# Minibinder mutations against a bacterial four-helix bundle protein

Target sequence: MAEAAYEKLKFYQDICEIRRLIYRITERFAKTHLRLVSQMRDAARSAKQNIREGYKKGTVGEFSHSIRISLGSLEELSGDVEDCLEDGLISKDEFTQLSNLFKSADYMSRRYLESLYKMERAGTWKTPGSRNKKQPPVTFSRPERKQATSSNIR

Starting binder sequence: QVDLDFEGVDFDLLDLVQIIYEGIEDLDELKEVVKKRFGLSDEEAKYYSKTAKDVQIQILIEIAEEFGNQ

Here is the predicted structure of the unmutated complex.
């Protein structure tokens, strides 16, 4: 069984671990927090599923867009996790573990998006040891307008 | 696959190292400029310079696996 390349992405693995931790941690929350638990689990699931679904759409622009949507779900979840710590629902160790994963996923995904942006502007693919791989981007569709040019380093 | 350890890292500092010194290939040279620029200990400068390069390598591998042809 072949594993899709996106499953090997560092930030995707971080998101998968975040989702696993959220489900495990929220299992012990009292029923008075049912809406919060549902919200946190939905955000974690959304972050993961957006990567998977965006990848399967087949273009760099669609994948880049989906990564950014996934980051929005992680940002929402990160706020909930901060509130959980403040409200005493999770331990400091649990908060630190999740925060490290949030920061890792955010950092690595932004570096990945920058590389996609550079690749698309240059119109080239660069792989280690690649000589002249200017194959037609049959798996690339032309990006719609500037969807893949969202380098927001300003 | 690169072994990335971000425990205790200052991601803002790491980002600055990435942006400012992207063009430095030599790890010893990178370590020295980072140490001087940010007033780091030798151990910290070694960590940030190596980690910045390891991130670059990891991203190149990931791009190659997603879009490269063999």
């Amino acid at each position: 069984m072949a594993e899709a390349a996106y499953e090997k992405l560092k930030f995707y693995q971080d998101i998968c671990e975040i989702r696993r931790l959220i489900y495990r941690i929220t299992e012990r929350f009292a029923k008075t927090h049912l809406r919060l638990v549902s919200q946190m689990r939905d955000a974690a699931r959304s972050a993961k599923q957006n990567i998977r679904e965006g990848y399967k759409k087949g273009t760099v622009g669609e994948f880049s867009h989906s990564i950014r949507i996934s980051l929005g779900s992680l940002e929402e979840l990160s706020g909930d996790v901060e509130d959980c710590l403040e409200d005493g629902l999770i331990s400091k160790d649990e908060f630190t573990q999740l925060s490290n994963l949030f920061k890792s996923a955010d950092y690595m995904s932004r570096r990945y998006l920058e590389s996609l942006y550079k690749m698309e502007r240059a119109g080239t693919w660069k792989t280690p040891g690649s000589r002249n791989k200017k194959q037609p981007p049959v798996t690339f569709s032309r990006p719609e307008r500037k969807q893949a040019t969202s380098s927001n380093i300003r | 696959q690169v072994d990335l350890d971000f425990e205790g890292v200052d991601f803002d500092l790491l980002d600055l190292v990435q942006i400012i010194y992207e063009g430095i290939e030599d790890l010893d040279e990178l370590k020295e400029v980072v140490k001087k620029r940010f007033g780091l200990s030798d151990e910290e400068a070694k960590y940030y310079s190596k980690t910045a390069k390891d991130v670059q390598i990891q991203i190149l591998i990931e791009i190659a696996e997603e879009f490269g042809n063999q």

All structures and binding outcomes here are computed predictions, with no experiments behind them.

## Trial 1: Val55Ile and Ile59Lys

The starting design is the first template, the best design so far against which a trial is compared. In its third helix, Val55 rests on target Tyr107 and Met108, and Ile59 on Met108, Arg111 and Tyr112. Together, Val55Ile and Ile59Lys are predicted to diminish binding sharply, and no reliable pose emerges. Lysine may bring an unwelcome charge beside Arg111, though its effect is not isolated.

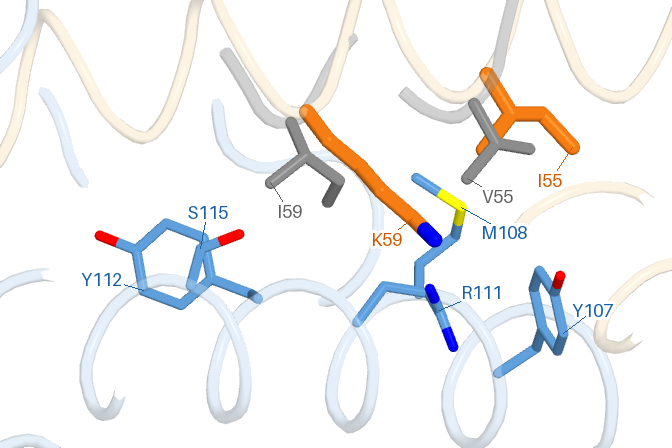
Ile59Lys and Val55Ile are overlaid on the template's pose near target Tyr107, Met108, Arg111 and Tyr112, with old side chains gray, new ones orange and target residues blue. The close-ups each come from a single predicted structure, whose polar contacts are dashed; the text counts only contacts that most of the models share.

## Trial 2: Ile63Tyr

Further along the binder's third helix, Ile63 touches target Tyr112, Ser115, Leu116 and Met119. Ile63Tyr is predicted to diminish binding greatly. The model cannot place the binder confidently, perhaps because the aromatic ring is too bulky for this site.

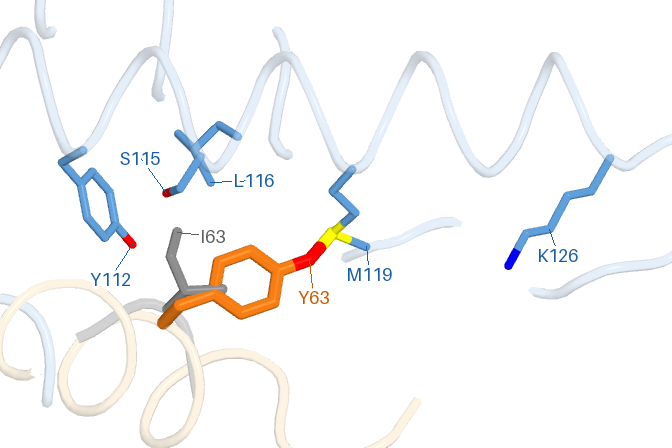
Ile63Tyr is shown with target Tyr112, Ser115, Leu116 and Met119.

## Trial 3: Leu14Tyr and Glu62His

Leu14, in the binder's first helix, lies against target Tyr107. Binder Glu62 touches target Leu9 and Tyr112 and hydrogen-bonds to the Lys10 backbone. With Leu14Tyr and Glu62His, predicted binding falls steeply and the pose becomes uncertain. Crowding at Tyr107 or loss of the backbone bond could be responsible.

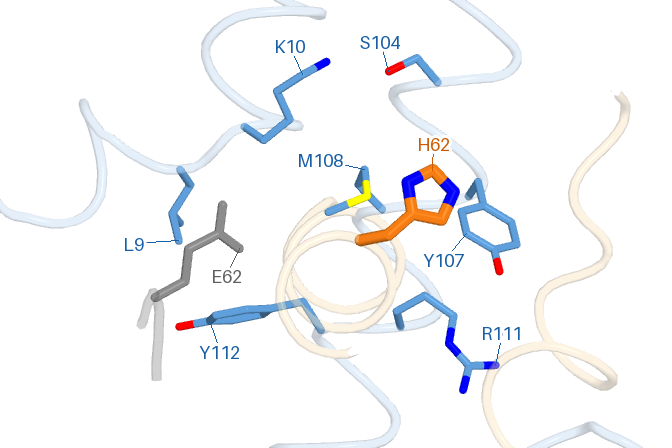
Glu62His is overlaid on the template's pose near target Leu9, Lys10 and Tyr112.

## Trial 4: Asp15Glu and Ile63Leu

Asp15, in the binder's first helix, forms a salt bridge with target Arg111, while binder Ile63 sits among Tyr112, Ser115, Leu116 and Met119. Asp15Glu with Ile63Leu is predicted to boost binding, and this design becomes the template.

In a shifted pose, Glu15 pairs with target Arg110 and leans on Tyr107, while Leu63 keeps only Tyr112 and Ser115. Glutamate's longer reach may help, but either mutation could account for the gain.

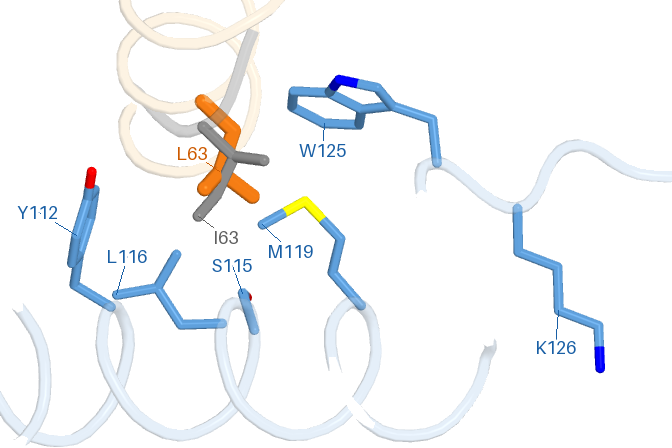
Ile63Leu is shown with target Tyr112, Ser115, Leu116 and Met119.

## Trial 5: Val55Ile and Glu65Asp

Binder Val55 contacts target Tyr107 and Met108, and Glu65, in the same helix, grazes Ala5 and Lys8. Val55Ile plus Glu65Asp is predicted to diminish binding, so the template stays. Both new residues keep the same partners, but the pose moves and binder Leu63 leaves target Ser115. The contacts offer no clear explanation.

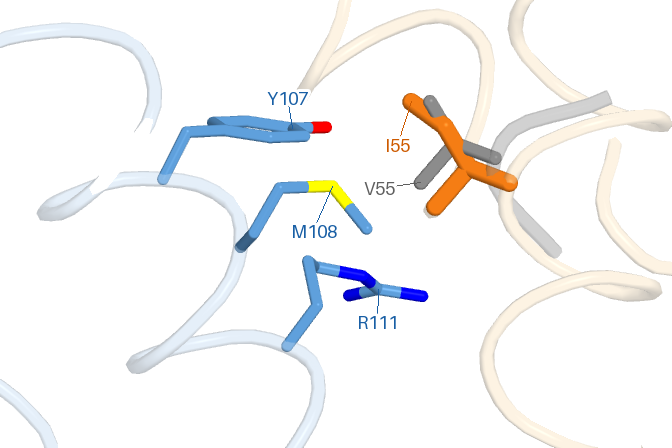
Val55Ile is shown with target Tyr107, Met108 and Arg111.

## Trial 6: Phe6Tyr and Gln70Glu

Phe6, in the binder's opening loop, nestles against target Ser104 and Met108, while the terminal Gln70 has no lasting contact. Predicted binding diminishes with Phe6Tyr and Gln70Glu.

Binder Tyr6 only brushes target Asn100, and Glu70 stays free. The pose shifts, bringing binder Asp5 close to the like-charged target Asp14. The added hydroxyl may suit the Met108 surface poorly.

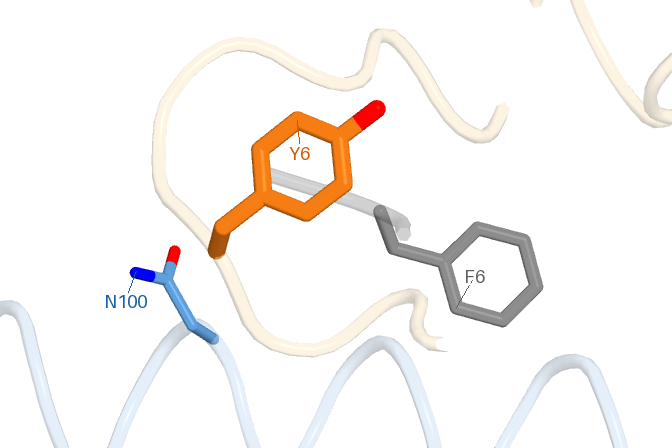
Phe6Tyr is shown near target Asn100, with the old binder overlaid on the new pose.

## Trial 7: Leu14Tyr and Glu65Leu

Binder Leu14 rests on target Tyr107, and binder Glu65 skims Ala5 and Lys8. Combining Leu14Tyr with Glu65Leu is predicted to diminish binding severely, leaving no dependable pose. Both designs carrying Tyr14 behave this way, which hints that the ring fits badly, although each has a second mutation.

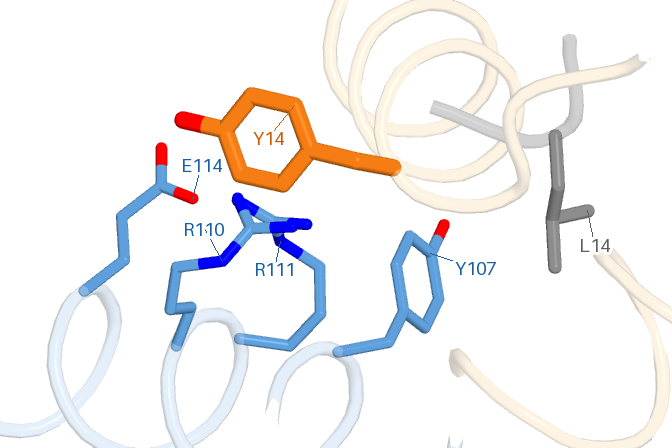
Leu14Tyr is overlaid on the template's pose near target Tyr107, Arg110, Arg111 and Glu114.

## Trial 8: Gln18His

Gln18, in the binder's first helix, lies against target Arg111. Gln18His is predicted to boost binding and is carried forward.

His18 touches and hydrogen-bonds to both Arg111 and Glu114 of the target. Its ring can donate and accept hydrogen bonds, which probably suits these oppositely charged neighbours. As the pose adjusts, binder Glu22 gains a salt bridge with target Lys118, and binder Val55 reaches Arg111.

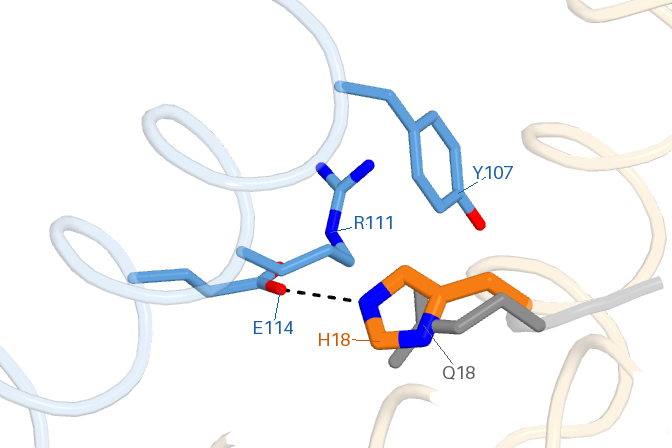
Gln18His is shown with target Tyr107, Arg111 and Glu114, with the old binder overlaid on the new pose.

## Trial 9: Glu62Arg and Ala64Ser

Binder Glu62 contacts target Leu9, Tyr112 and the Lys10 backbone, while nearby Ala64 has no steady partner. Glu62Arg and Ala64Ser together are predicted to diminish binding.

Arg62 bonds to the target's Lys8 backbone instead, keeping Leu9 but losing Tyr112, and Ser64 makes no lasting contact. A positive side chain may be less suited to this lysine-flanked site.

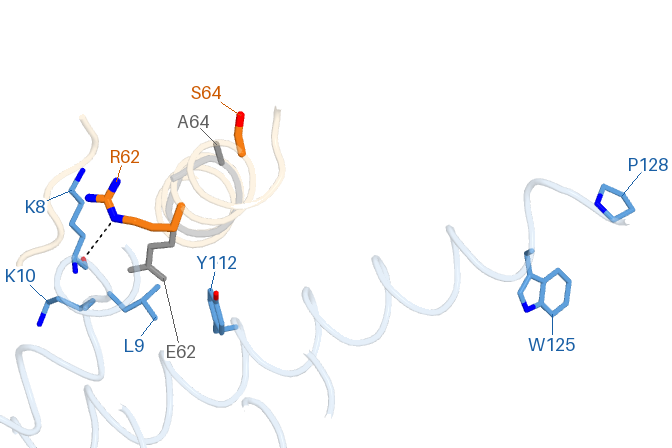
Glu62Arg and Ala64Ser are shown with target Lys8, Leu9, Lys10 and Tyr112.

## Trial 10: Leu14Gln and His18Phe

Binder Leu14 sits on target Tyr107, and His18 links Arg111 and Glu114. A large drop in predicted binding follows Leu14Gln with His18Phe, and no trustworthy pose is found. Glutamine is more polar than leucine, and phenylalanine cannot make histidine's hydrogen bonds, so either could contribute.

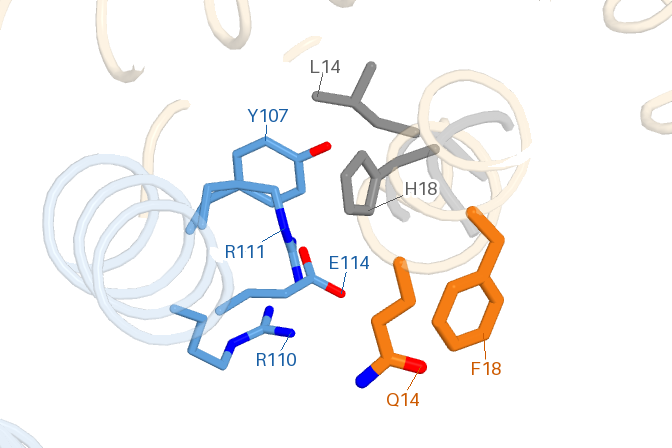
His18Phe and Leu14Gln are overlaid on the template's pose near target Tyr107, Arg111 and Glu114.

## Trial 11: Glu15Ala and Leu63Gln

Binder Glu15 pairs with target Arg110, and binder Leu63 now touches only Tyr112. The pairing of Glu15Ala and Leu63Gln is predicted to diminish binding markedly.

In a shifted pose, Ala15 barely reaches target Tyr107 and Arg111. Gln63 contacts target Tyr112, Ser115 and Met119 and hydrogen-bonds to Ser115. Because position 63 gains partners, the missing Arg110 salt bridge seems the likelier cause.

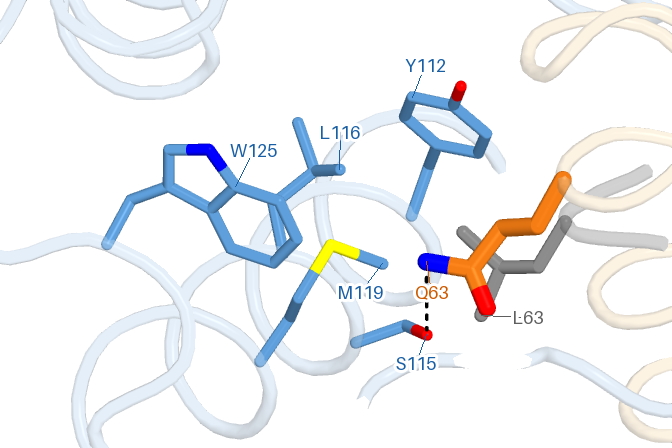
Leu63Gln is shown with target Tyr112, Ser115 and Met119.

## Trial 12: Glu22Arg

Glu22, in the loop after the binder's first helix, forms a salt bridge with target Lys118 but also lies near the like-charged Glu114. Reversing its charge with Glu22Arg is predicted to diminish binding.

Arg22 merely grazes Glu114. The pose moves, and salt bridges from binder Glu15 to target Arg110 and binder Glu65 to target Lys8 also disappear. Pairing with Lys118 apparently outweighs any repulsion from Glu114.

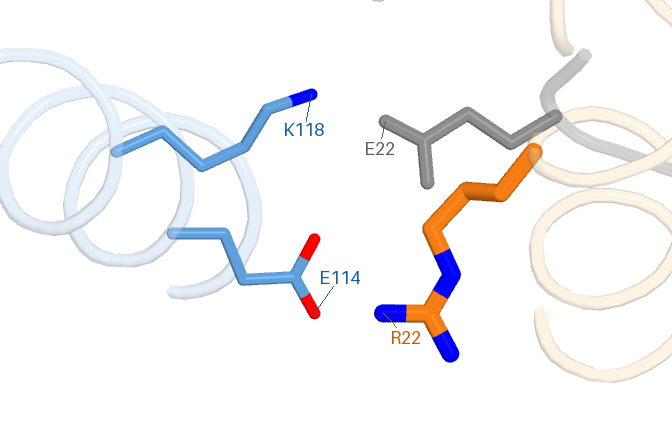
Glu22Arg is shown with target Glu114 and Lys118.

## Trial 13: Phe6His and Asn69Asp

Binder Phe6 covers target Ser104 and Met108, while Asn69, in the binder's tail, has no regular contact. Predicted binding diminishes greatly under Phe6His and Asn69Asp.

His6 only skims target Asn100, and Asp69 remains unengaged. The loop finds other contacts, including a salt bridge from binder Asp5 to target Lys10, but these seem not to compensate. Both more polar rings tried at position 6 abandon Met108, suggesting a preference for a nonpolar one.

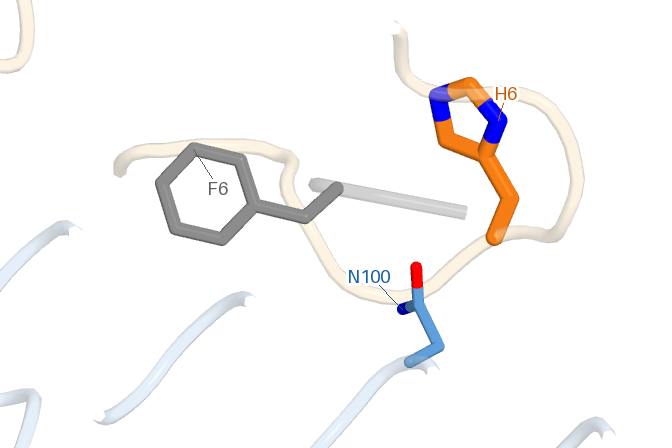
Phe6His is shown near target Asn100, with the old binder overlaid on the new pose.

## Trial 14: Gln58Glu

Gln58, in the binder's third helix, leans on target Met108. Gln58Glu is predicted to diminish binding. Glu58 keeps that contact, but the pose shifts, binder His18 stops packing against target Glu114, and binder Glu65 loses its Lys8 salt bridge. An unpaired charge beside methionine may be unfavourable.

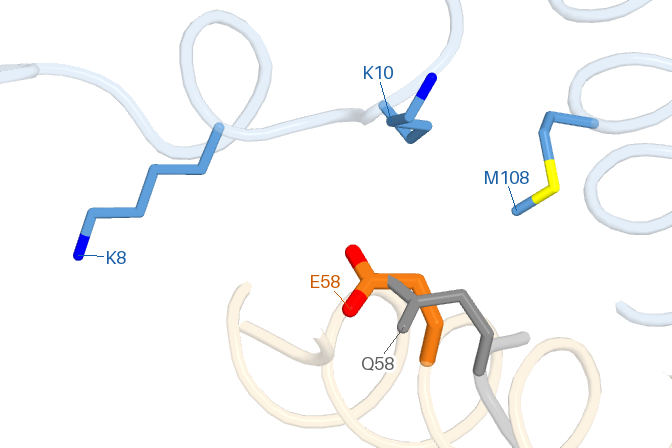
Gln58Glu is shown with target Lys8, Lys10 and Met108.

## Trial 15: His18Gln and Leu63Val

Binder His18 bonds to target Arg111 and Glu114, and binder Leu63 meets Tyr112. His18Gln alongside Leu63Val is predicted to diminish binding steeply.

In the altered pose, Gln18 touches Arg111 and bonds to target Tyr107 but misses Glu114. Val63 contacts target Tyr112, Leu116 and Met119. Undoing the gain from trial 8 probably explains part of the drop, and valine may add to it.

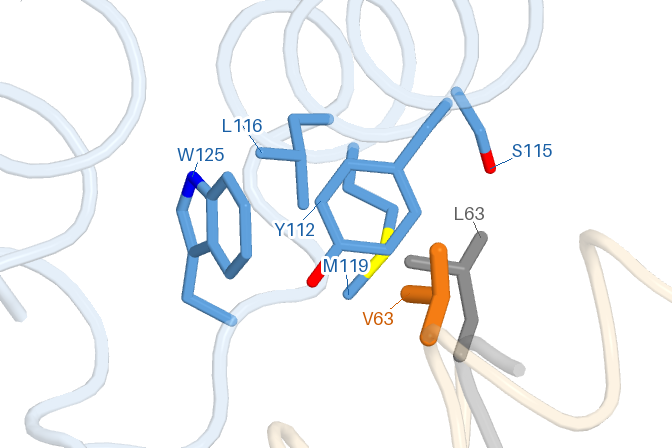
Leu63Val is shown with target Tyr112, Leu116 and Met119.

## Trial 16: Leu63Asn and Glu66Ile

Binder Leu63 touches target Tyr112. One turn further on, Glu66 contacts target Ala5 and Tyr55, hydrogen-bonding to the latter. Leu63Asn with Glu66Ile is predicted to boost binding, making this the new template.

The pose shifts, and Asn63 hydrogen-bonds to target Tyr112 and Ser115 while touching Met119. Ile66 settles against target Ala5, Tyr6, Leu9 and Tyr55, and binder Leu14 gains a backbone hydrogen bond to Tyr107. An amide plausibly suits the two hydroxyls, and isoleucine the nonpolar patch, but their contributions cannot be separated.

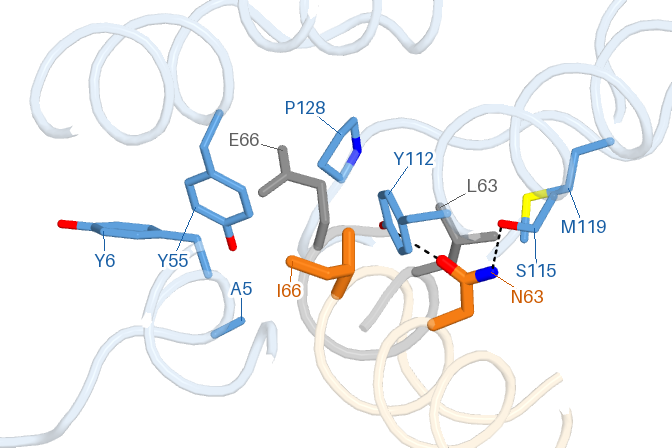
Glu66Ile and Leu63Asn are shown with target Ala5, Tyr6, Tyr55, Tyr112, Ser115 and Met119.

## Trial 17: Val34Phe

Val34, in the binder's second helix, has no steady contact with the target. Val34Phe is predicted to diminish binding drastically, and the pose becomes unreliable. Interface contacts do not explain this, but the larger ring may disturb the binder's own fold.

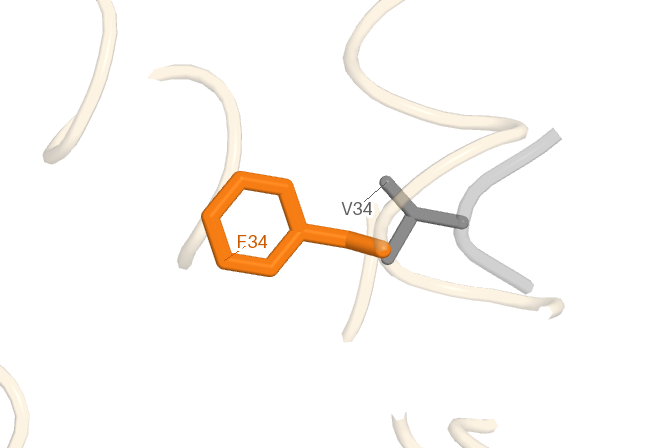
Val34Phe is overlaid on the template's pose, with no target residue close enough to draw.

## Trial 18: Glu65Phe

Binder Glu65 lies against target Lys8, with no salt bridge in this template. Glu65Phe leaves predicted binding essentially unchanged, and the template is kept. Phe65 also rests on Lys8 despite a shift in pose, suggesting that this contact does not need a charge.

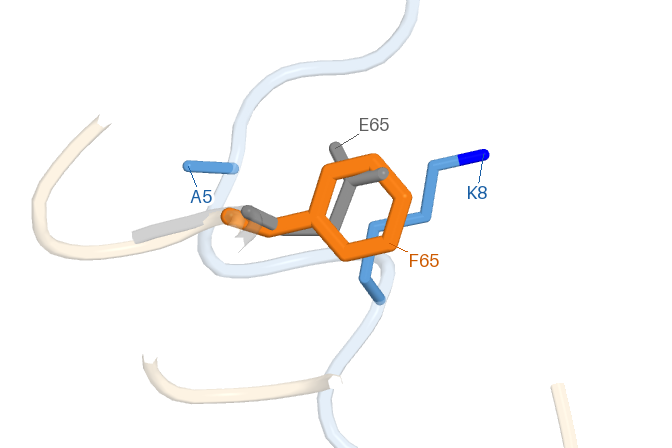
Glu65Phe is shown with target Ala5 and Lys8.

## The resulting design

The best design comes from trial 16 and carries Asp15Glu, Gln18His, Ile63Asn and Glu66Ile. Its interface is modelled with confidence, and it is predicted to bind far better than the start.

Final binder sequence: QVDLDFEGVDFDLLELVHIIYEGIEDLDELKEVVKKRFGLSDEEAKYYSKTAKDVQIQILIENAEIFGNQ

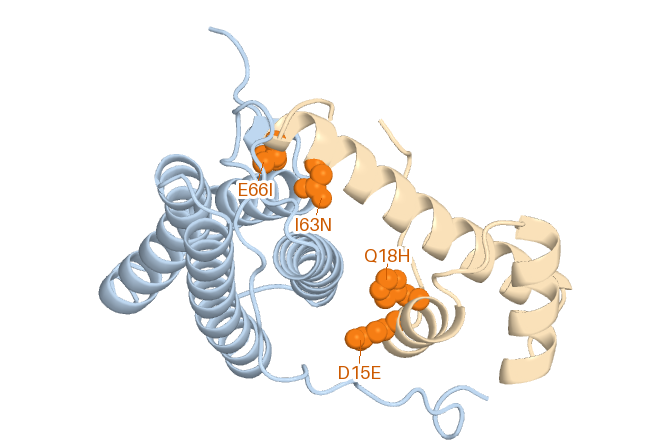
The final complex shows the target in pale blue, the binder in pale orange and side chains that differ from the start as orange spheres.

## What this target wants from a binder

The predictions favor nonpolar side chains along target Tyr107, Met108 and Tyr112, supplied by binder Leu4, Phe6, Phe11, Leu14, Val55 and Ile59, with a neutral Gln58 beside Met108. Binder Ile66 covers the patch around target Leu9 and Tyr55, and Phe67 covers Val60, Leu116 and Met119. Leu4, Phe11 and Phe67 were never varied, so their importance is inferred from contacts alone.

At the polar sites, the predictions favor binder Glu15 facing target Arg110 and Arg111, His18 linking Arg111 and Glu114, and Glu22 facing Lys118. They also favor Glu62 at the target's Lys10 backbone and, in combination with Ile66, Asn63 at Tyr112 and Ser115. Of the retained mutations, only Gln18His shows a predicted gain on its own. Binder position 65 accepts glutamate or phenylalanine about equally.

Single mutations argue against tyrosine at binder position 63, phenylalanine at 34, arginine at 22 and glutamate at 58. Paired mutations argue, less firmly, against polar rings at 6, replacing Leu14 or Val55, removing the acid at 15, and positive charge at 59 or 62.